The starting design is a nanobody modelled against the low molecular weight protein arginine phosphatase of Sporosarcina, which it meets with all three CDR loops. Every structure and binding outcome here is a computational prediction, and none comes from an experiment.

Target sequence: MNICFICTGNTCRSPLAEGILKSKQLEGVSVRSAGLYATDGVLISNHSRYLLEKHGMPVTPTSRRFKDRDLAWADLILTMTVAHRDMLRIAVPNESNKILTLKEYVGAAEYDVQDPYGGNPEVYQQTFEELSDQIDVLARKLMGEQK

Starting nanobody: QVQLQESGGGLVQAGGSLRLSCAASGNTLSIFLIGWYRQAPGKERELVASILFIELTNYADSVKGRFTISRDNAKNTVYLQMNSLKPEDTAVYYCAARIVRIGSDGDIRLDNPTYWGQGTQVTVSS

Backbone model:
């Protein structure tokens, strides 16, 4: 199961999601992240790196732009917002079945993870906690589907 | 606040080639995707090819391997290279743009309107 998390710049939200899911070390699950408007090789937010390091989670230190090869590689694309999901579904309508928001996929009532960019450490902590809660549900769902 | 102008249509023999151009003006930095659509008489408008702002392209099955979409960022122009044309490719070809805006939360939002060009006729004779 190849999973790709998507946000705008791949510097704040999707690196957190990647690190959190990788830290669970799920058998048969490969994880990456990318951004729709990312520049390759930009350092991720210091706040996001700090939170991952504080919790002993893997850090992918630089951003990546979402490319055709990521689309081909992914079995499931989990976006941070409905806008990201809809942009991708519009661009590649034949792939829409594998493109959902993270929160939609795990059955949350609201589908968007807000961008903490420009926020203080408390905003980043809140984003980390929300992603952790949603990815705990994701991990259970992935293991149940593999049974 | 985006305007699109198509060009490059015309009459061509089967097996021939045409290159369509879509020149964008106005608020072009907000464009996240440009697509080519076609509509033959009595049929619904259908997506032919699209290009996400960078590095992601999509093609209808009926044109894969024959059509190529590309972009010249310096000219704000998207091209559709059509090779090995068939009579069933005959249609009015439309360029369309989808845009984003920055929301009050500072994140990108998809704008609802699609911006369409006026269309250019492509006719492929057998």
């Amino acid at each position: 199961m190849n999973i790709c998390f998507i946000c705008t710049g791949n510097t704040c939200r999707s690196p957190l999601a990647e690190g959190i899911l990788k830290s669970k070390q799920l058998e048969g699950v490969s994880v990456r992240s990318a951004g729709l408007y990312a520049t390759d090789g930009v350092l991720i937010s210091n706040h996001s790196r700090y939170l991952l390091e504080k919790h002993g989670m893997p850090v992918t230190p630089t951003s990546r732009r979402f490319k055709d090869r990521d689309l081909a590689w992914a079995d499931l694309i989990l976006t941070m917002t409905v806008a990201h999901r809809d942009m991708l579904r519009i661009a590649v309508p034949n792939e829409s079945n594998k493109i959902l928001t993270l929160k939609e996929y795990v059955g949350a009532a609201e589908y968007d993870v807000q961008d903490p960019y420009g926020g203080n450490p408390e905003v980043y902590q809140q984003t980390f906690e929300e992603l952790s809660d949603q990815i705990d549900v994701l991990a259970r769902k992935l293991m149940g589907e593999q049974k | 606040q985006v305007q699109l102008q198509e060009s490059g249509g015309g009459l061509v023999q089967a097996g021939g080639s045409l290159r369509l151009s879509c020149a964008a003006s106005g608020n072009t930095l907000s464009i996240f995707l440009i697509g080519w659509y076609r509509q033959a008489p009595g049929k619904e408008r259908e997506l032919v090819a699209s290009i996400l702002f960078i590095e992601l392209t999509n093609y209808a099955d009926s044109v894969k391997g024959r059509f190529t979409i590309s972009r010249d960022n310096a000219k704000n122009t998207v091209y559709l290279q059509m090779n090995s044309l068939k009579p069933e490719d005959t249609a009015v070809y439309y360029c369309a743009a989808r845009i984003v805006r920055i929301g009050s939360d500072g994140d990108i939002r998809l704008d609802n309107p699609t911006y369409w060009g006026q269309g250019t006729q492509v006719t492929v004779s057998s």

Residues are numbered sequentially along each chain, without an antibody numbering scheme. The binder's Phe32, Leu33, Leu52, Val100 and Leu110 cover a target helix bearing Met87, Ile90 and Ala91. In CDR2, the backbone of Thr57 hydrogen-bonds to the target's Asp68, while Asp107 in CDR3 forms a salt bridge with the target's Arg13. Below, substituted residues always belong to the binder, and the residues they touch to the target. Each mutant is made from, and compared with, the current lead, the best design so far.

Do Ile54 to Phe, Glu55 to Asp and Leu56 to Ile push predicted affinity up or down? In CDR2, Ile54 rests on Arg65, Glu55 grazes Arg65 and Asp68, and Leu56 lies against Asp68 and Val92.

Neither direction, it seems, so the starting design stays. Phe54 still rests on Arg65, Asp55 gains a salt bridge to it, and Ile56 trades Val92 for Phe66 and Lys67. The binder's Arg98 loses touch with Ile90, so gains and losses may cancel.

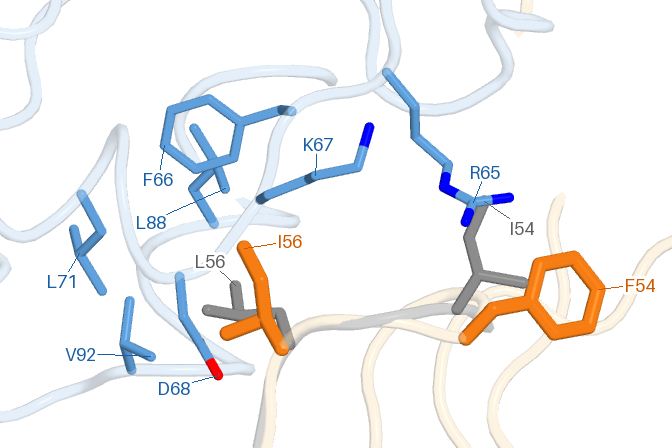
Leu56 to Ile and Ile54 to Phe near the target's Arg65, Asp68 and Val92, with old side chains gray, new ones orange and target residues blue. Dashes in these pictures mark polar contacts in a single prediction; the text counts only contacts that most of the models share.

Is it true that Leu33 to Ile, Ser50 to Asn and Leu110 to Thr would leave predicted binding unaffected? Leu33 in CDR1 touches Ile90 and Ala91, Ser50 in CDR2 hydrogen-bonds to the Ala91 backbone, and Leu110 in CDR3 meets Asp86 and Met87.

No, predicted binding drops, and the mutant has no reliable placement. All three positions face the same helix, whose fit may be upset by changes in side-chain length and branching.

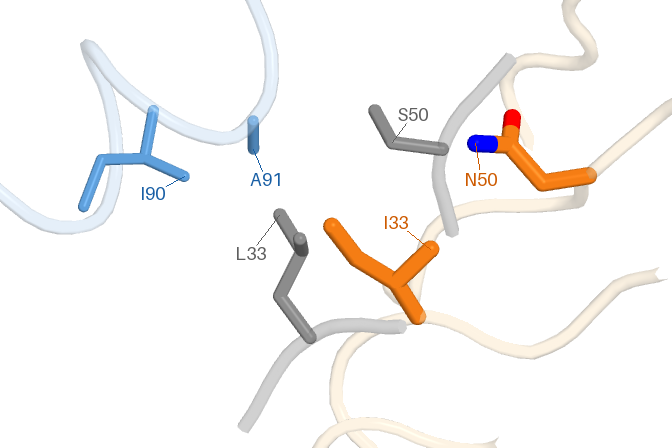
Leu33 to Ile and Ser50 to Asn beside the target's Ile90 and Ala91.

Do Glu55 to Asp and Ile108 to Asn give better predicted affinity than the current lead has? Glu55 lies at the edge of Arg65 and Asp68, while Ile108 in CDR3 nestles among Thr8, Tyr37, His84 and Met87.

No, far poorer, with no dependable model of the complex. Asp55 was tolerated earlier, so suspicion falls on Asn108, a polar amide in largely nonpolar surroundings, though it is not tested alone.

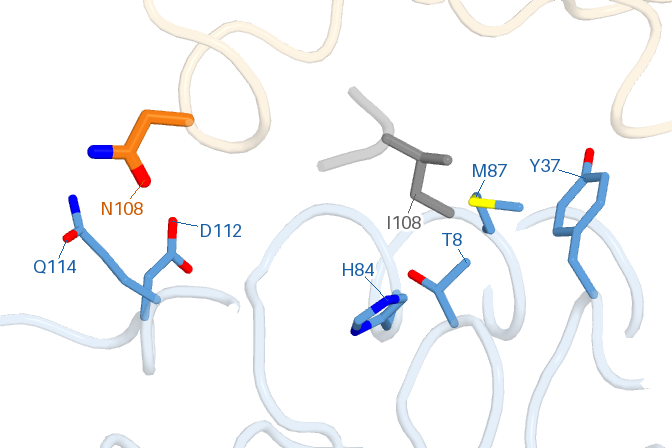
Ile108 to Asn, overlaid on the earlier design's pose, with the target's Thr8, Tyr37, His84 and Met87.

With only Ile54 to Thr, at the position resting on Arg65, is the nanobody expected to hold on as well as before?

Yes, and even better, making this the current lead. Thr54 keeps the Arg65 contact, and the binder's Leu110 now reaches Ile90. Threonine retains isoleucine's branched shape but is smaller and carries a hydroxyl, which plausibly suits this polar loop.

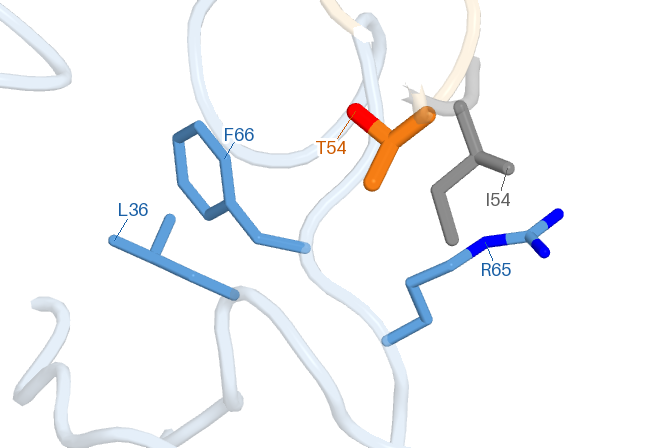
Ile54 to Thr near the target's Leu36, Arg65 and Phe66.

Which way do Ile34 to Met, Phe53 to Leu and Leu110 to Val move predicted affinity? Ile34 in CDR1 has no lasting partner, Phe53 in CDR2 lies on Leu36 and Tyr37, and Leu110 spans Asp86, Met87 and Ile90.

Far down, and the binding geometry becomes uncertain. Valine, like threonine before it, may be too short at 110 to cover the helix, but either companion could contribute.

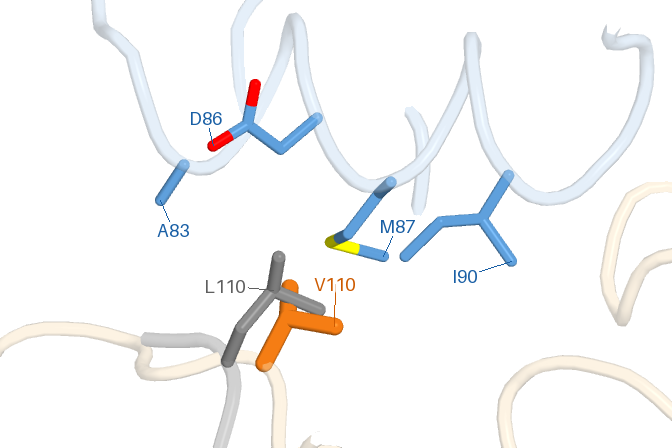
Leu110 to Val against the target's Ala83, Asp86, Met87 and Ile90.

Would Leu29 to Asp and Ile34 to Met, at CDR1 positions with no stable target contact, leave predicted binding unaffected?

No, it drops. Neither new residue engages the target. The binder's Val100 gains Tyr37, but its Ser50 loses the hydrogen bond to Ala91, and its Arg98 and Leu110 leave Ile90. An indirect change in loop shape may be responsible.

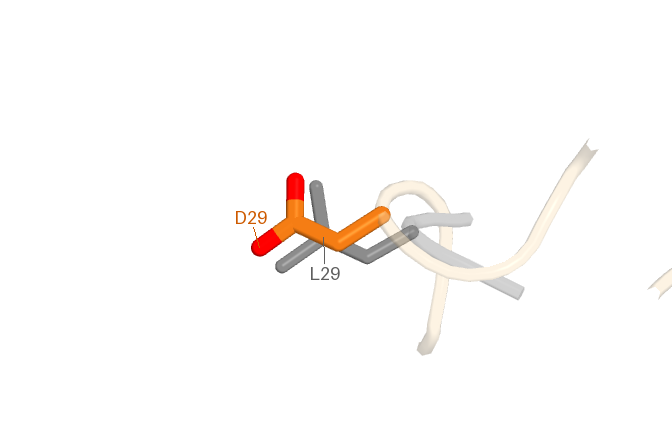
Leu29 to Asp, with no target residue near enough to draw.

Do Leu52 to Phe and Leu56 to Val improve on the current lead's predicted affinity? Leu52 only brushes Ala91, while Leu56 touches Phe66, Asp68 and Val92.

No, it is poorer. Phe52 reaches Leu36, Met87, Leu88 and Ala91, and Val56 sits on Lys67 and Asp68. However, the binder's Ser50, Asn58 and Arg98 lose their holds on Ala91, Val92 and Ile90, respectively, which may outweigh the ring's extra packing.

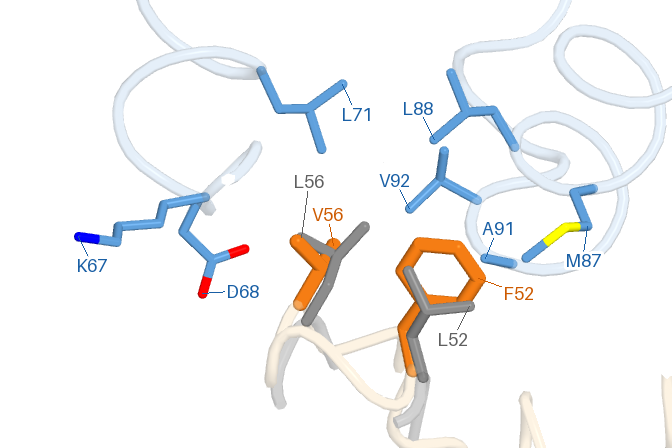
Leu56 to Val and Leu52 to Phe among the target's Lys67, Asp68, Met87, Leu88 and Ala91.

Is a mutant with Leu56 to Asn and Val100 to Trp expected to hold on as well as before? Leu56 lies against Phe66, Asp68 and Val92, and Val100 in CDR3 against Met87.

No, far less well, and no convincing pose emerges. Asparagine may give up useful hydrophobic packing, and tryptophan may crowd Met87; the two effects cannot be separated.

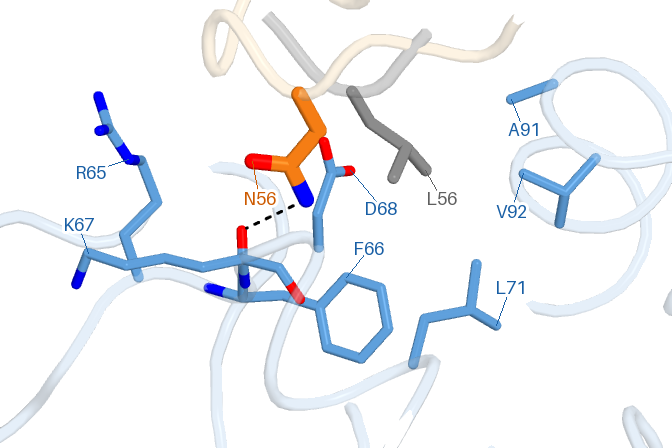
Leu56 to Asn near the target's Phe66, Asp68 and Val92.

Do Leu56 to Tyr and Asp105 to Gln raise or lower predicted affinity? Leu56 has those same partners, while Asp105 in CDR3 just skims Gln114.

They lower it sharply, leaving the complex ill defined. Since Asp105 contributes little contact, the likelier cause is a tyrosine too bulky for the space at 56.

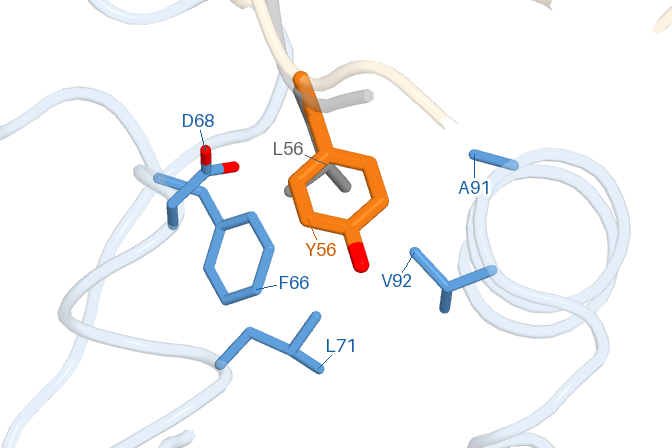
Leu56 to Tyr near the target's Phe66, Asp68, Leu71 and Val92.

Is it true that Phe53 to Leu and Ile99 to Thr would make no difference to predicted binding? Phe53 covers Leu36 and Tyr37, and Ile99 in CDR3 has no regular partner.

No, it rises, and this mutant becomes the current lead. Leu53 keeps Tyr37, while Thr99 stays clear of the target. The contacts do not explain the gain, but an aromatic ring seems unnecessary at 53, and the earlier loss with Leu53 probably involved its companions.

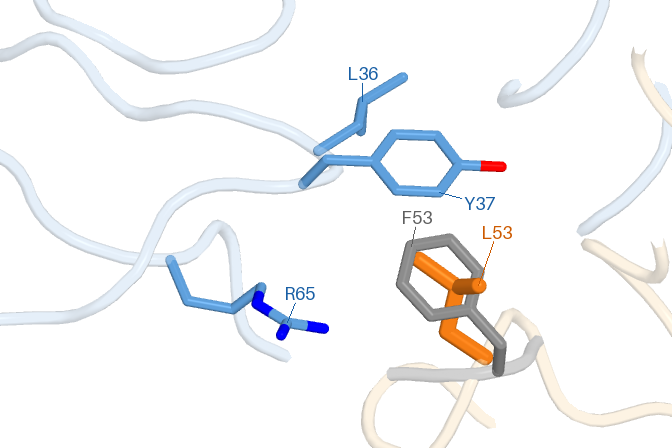
Phe53 to Leu beside the target's Leu36, Tyr37 and Arg65.

Do Leu56 to Ile and Asp107 to Ser give better predicted affinity? Leu56 now touches Asp68, Leu71 and Val92. Asp107 hydrogen-bonds to Thr8 and pairs with Arg13, though it sits near the like-charged Asp115.

No, poorer. Ile56 shifts to Phe66, Lys67 and Asp68, Ser107 keeps none of the aspartate's contacts, and the binder's Ile108 exchanges Met87 for Ala83. Losing polar and nonpolar contacts together may be the cost in this setting.

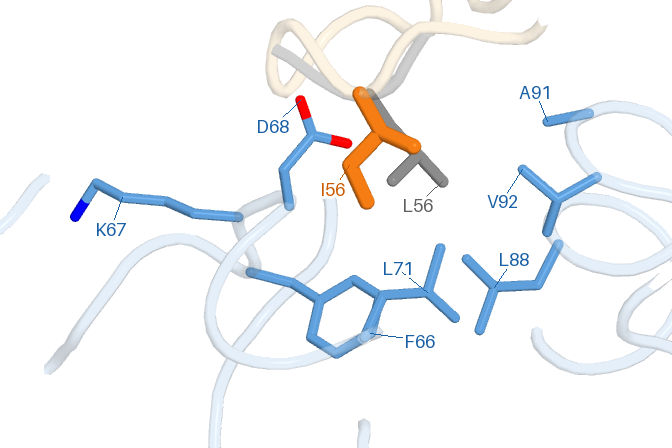
Leu56 to Ile among the target's Phe66, Lys67, Asp68, Leu71 and Val92.

After Leu52 to Phe and Leu110 to Phe, does the modelled binder hold on as well? Leu52 touches Ala91, and Leu110 lies along Ala83, Asp86 and Met87.

No, less well. Phe52 again adds Leu36, Met87 and Leu88, and Phe110 adds Ile90. Broader contact need not mean better fit, and two rings may be awkward around Met87.

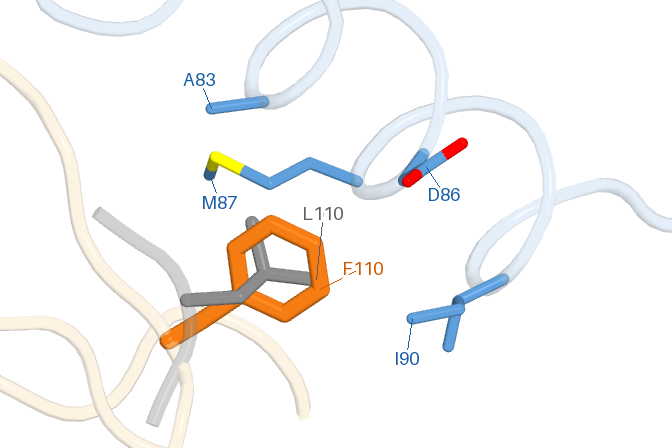
Leu110 to Phe along the target's Ala83, Asp86, Met87 and Ile90.

Does Leu29 to Asp by itself, replacing a residue with no steady partner, send predicted affinity up or down?

Down. Asp29 finds no partner either, and the binder's Ile108 picks up Ala83. The substitution is unfavorable in this lead, for reasons the contacts do not reveal.

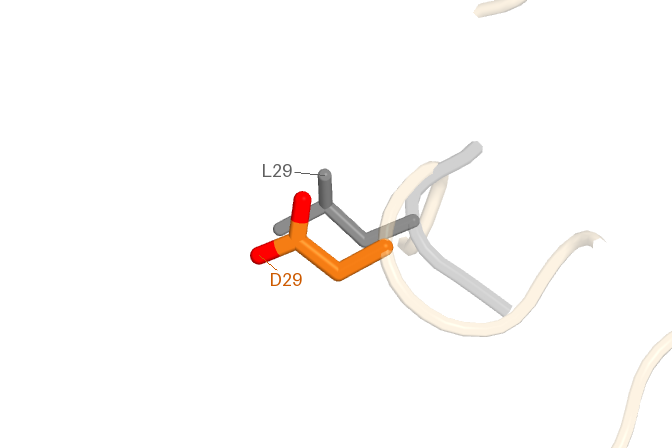
Leu29 to Asp, with no target residue within drawing range.

Would predicted binding be unaffected by Phe32 to Asn, Arg98 to Asp and Asp105 to Thr? Phe32 in CDR1 rests on Met87, while in CDR3 Arg98 grazes Ile90 and Asp105 grazes Gln114.

No, it falls steeply, and the nanobody cannot be placed with confidence. Removing a ring and reversing a charge beside the hydrophobic helix face are both plausible causes.

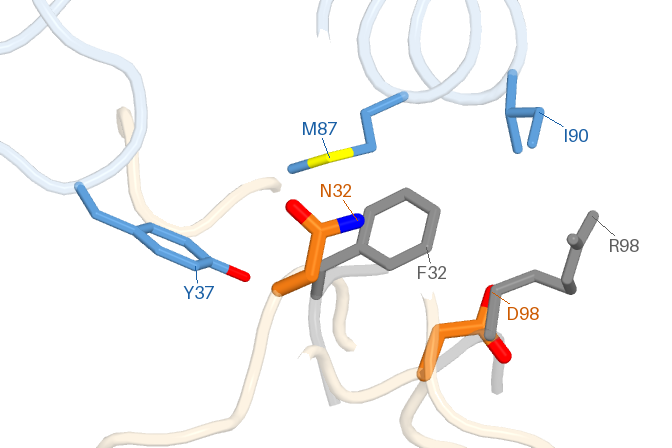
Phe32 to Asn and Arg98 to Asp near the target's Tyr37, Met87 and Ile90.

Do Leu52 to Phe, Glu55 to Asp and Leu56 to Val beat the current lead's predicted affinity? Leu52 touches Ala91, Glu55 skims the loop from Arg65 to Asp68, and Leu56 meets Asp68, Leu71 and Val92.

Yes, and all three carry forward. Phe52 nestles among Leu36, Met87, Leu88 and Ala91, Val56 lies on Phe66, Lys67 and Asp68, and Asp55 remains peripheral. The binder's Ile108 swaps Met87 for Ala83, and its Asp107 loses both the Arg13 salt bridge and its closeness to Asp115. Phe52 and Val56 fared worse without Asp55, Leu53 and Thr99, so their value probably depends on their surroundings.

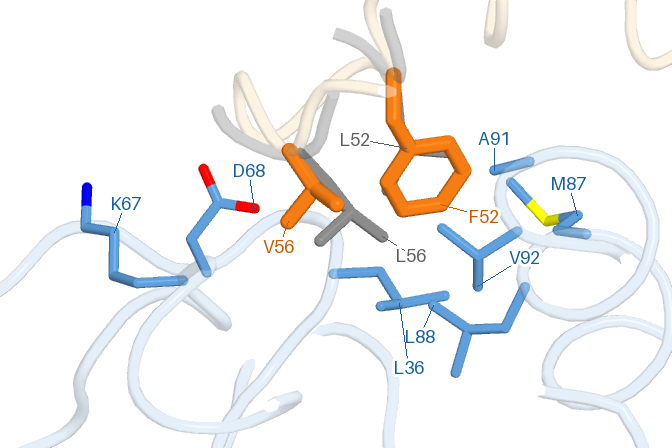
Leu56 to Val and Leu52 to Phe with the target's Leu36, Lys67, Asp68, Met87, Leu88 and Ala91.

Is a mutant with Phe52 to Leu, Asn58 to Arg and Val100 to Asp predicted to hold on as well? Phe52 has the partners just described, Asn58 in CDR2 brushes Ala91 and Pro93, and Val100 touches Met87.

No, far less well, with no trustworthy pose. Leu52 served earlier leads, so the new charges are more suspect, particularly an aspartate against nonpolar Met87.

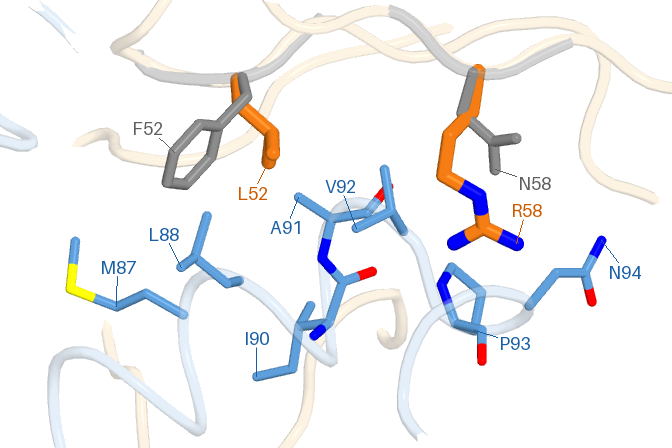
Phe52 to Leu and Asn58 to Arg, overlaid on the earlier design's pose, near the target's Met87, Leu88, Ala91 and Pro93.

Do Leu29 to Asp, Asp107 to Ser and Pro113 to Asn push predicted affinity up or down? In the current lead, neither Leu29 in CDR1 nor the two CDR3 residues touch the target consistently.

Up, and all three are kept. None makes a steady contact, but the binder's Ile108 gains Tyr37 and its Leu110 gains Ala83. Asp107 had no salt bridge left to lose, and replacing the proline may let CDR3 settle differently. Asp29 hurt alone earlier, so credit goes only to the combination.

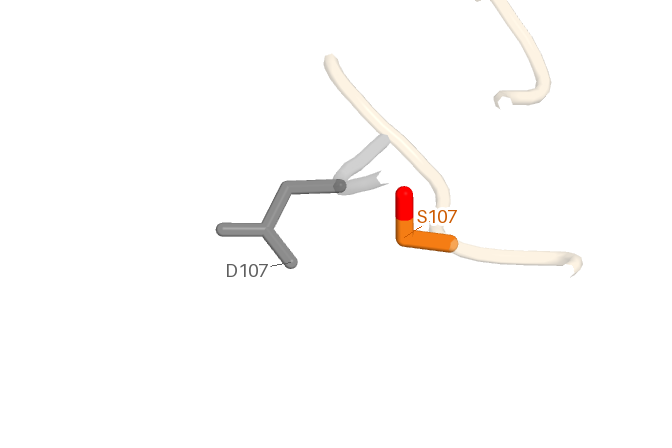
Asp107 to Ser, with no target residue close enough to show.

This mutant is the best overall, predicted to bind far better than the start, with a confidently modelled interface. It carries Asp29, Phe52, Leu53, Thr54, Asp55, Val56, Thr99, Ser107 and Asn113.

Final nanobody: QVQLQESGGGLVQAGGSLRLSCAASGNTDSIFLIGWYRQAPGKERELVASIFLTDVTNYADSVKGRFTISRDNAKNTVYLQMNSLKPEDTAVYYCAARTVRIGSDGSIRLDNNTYWGQGTQVTVSS

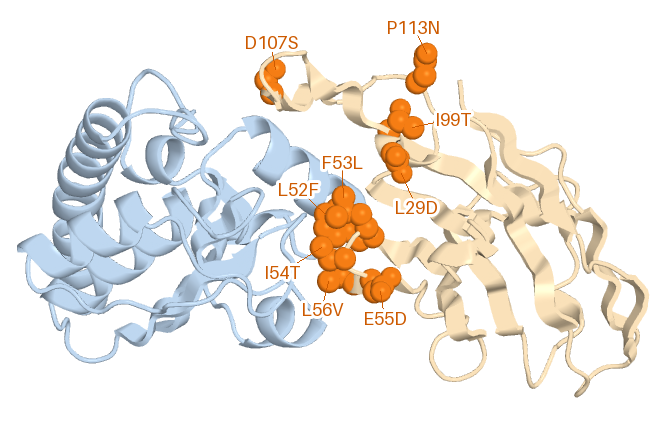
The final complex, with the target pale blue, the binder pale orange and side chains that differ from the start as orange spheres.

The predictions favor hydrophobic cover over the target helix from Ala83 to Ala91, supplied by the binder's Phe32, Leu33, Phe52, Val100 and Leu110, with Leu53 and Ile108 packing against the target's Tyr37. Along the target loop from Arg65 to Asp68, they favor compact binder residues: Thr54, which in the final model hydrogen-bonds to the Phe66 backbone, an aliphatic side chain at 56, and Thr57, whose backbone bonds to Asp68. The salt bridge to the target's Arg13 appears dispensable once CDR2 is refitted.

The changes to avoid, all seen only in combination, are polar residues at binder positions 32 and 108, asparagine or tyrosine at 56, bulk or charge at 100, and shorter or aromatic replacements for Leu110. Phe52, Val56, Asp29 and Ser107 each appear in both losing and winning mutants, so they are favored only together with the rest of the final design.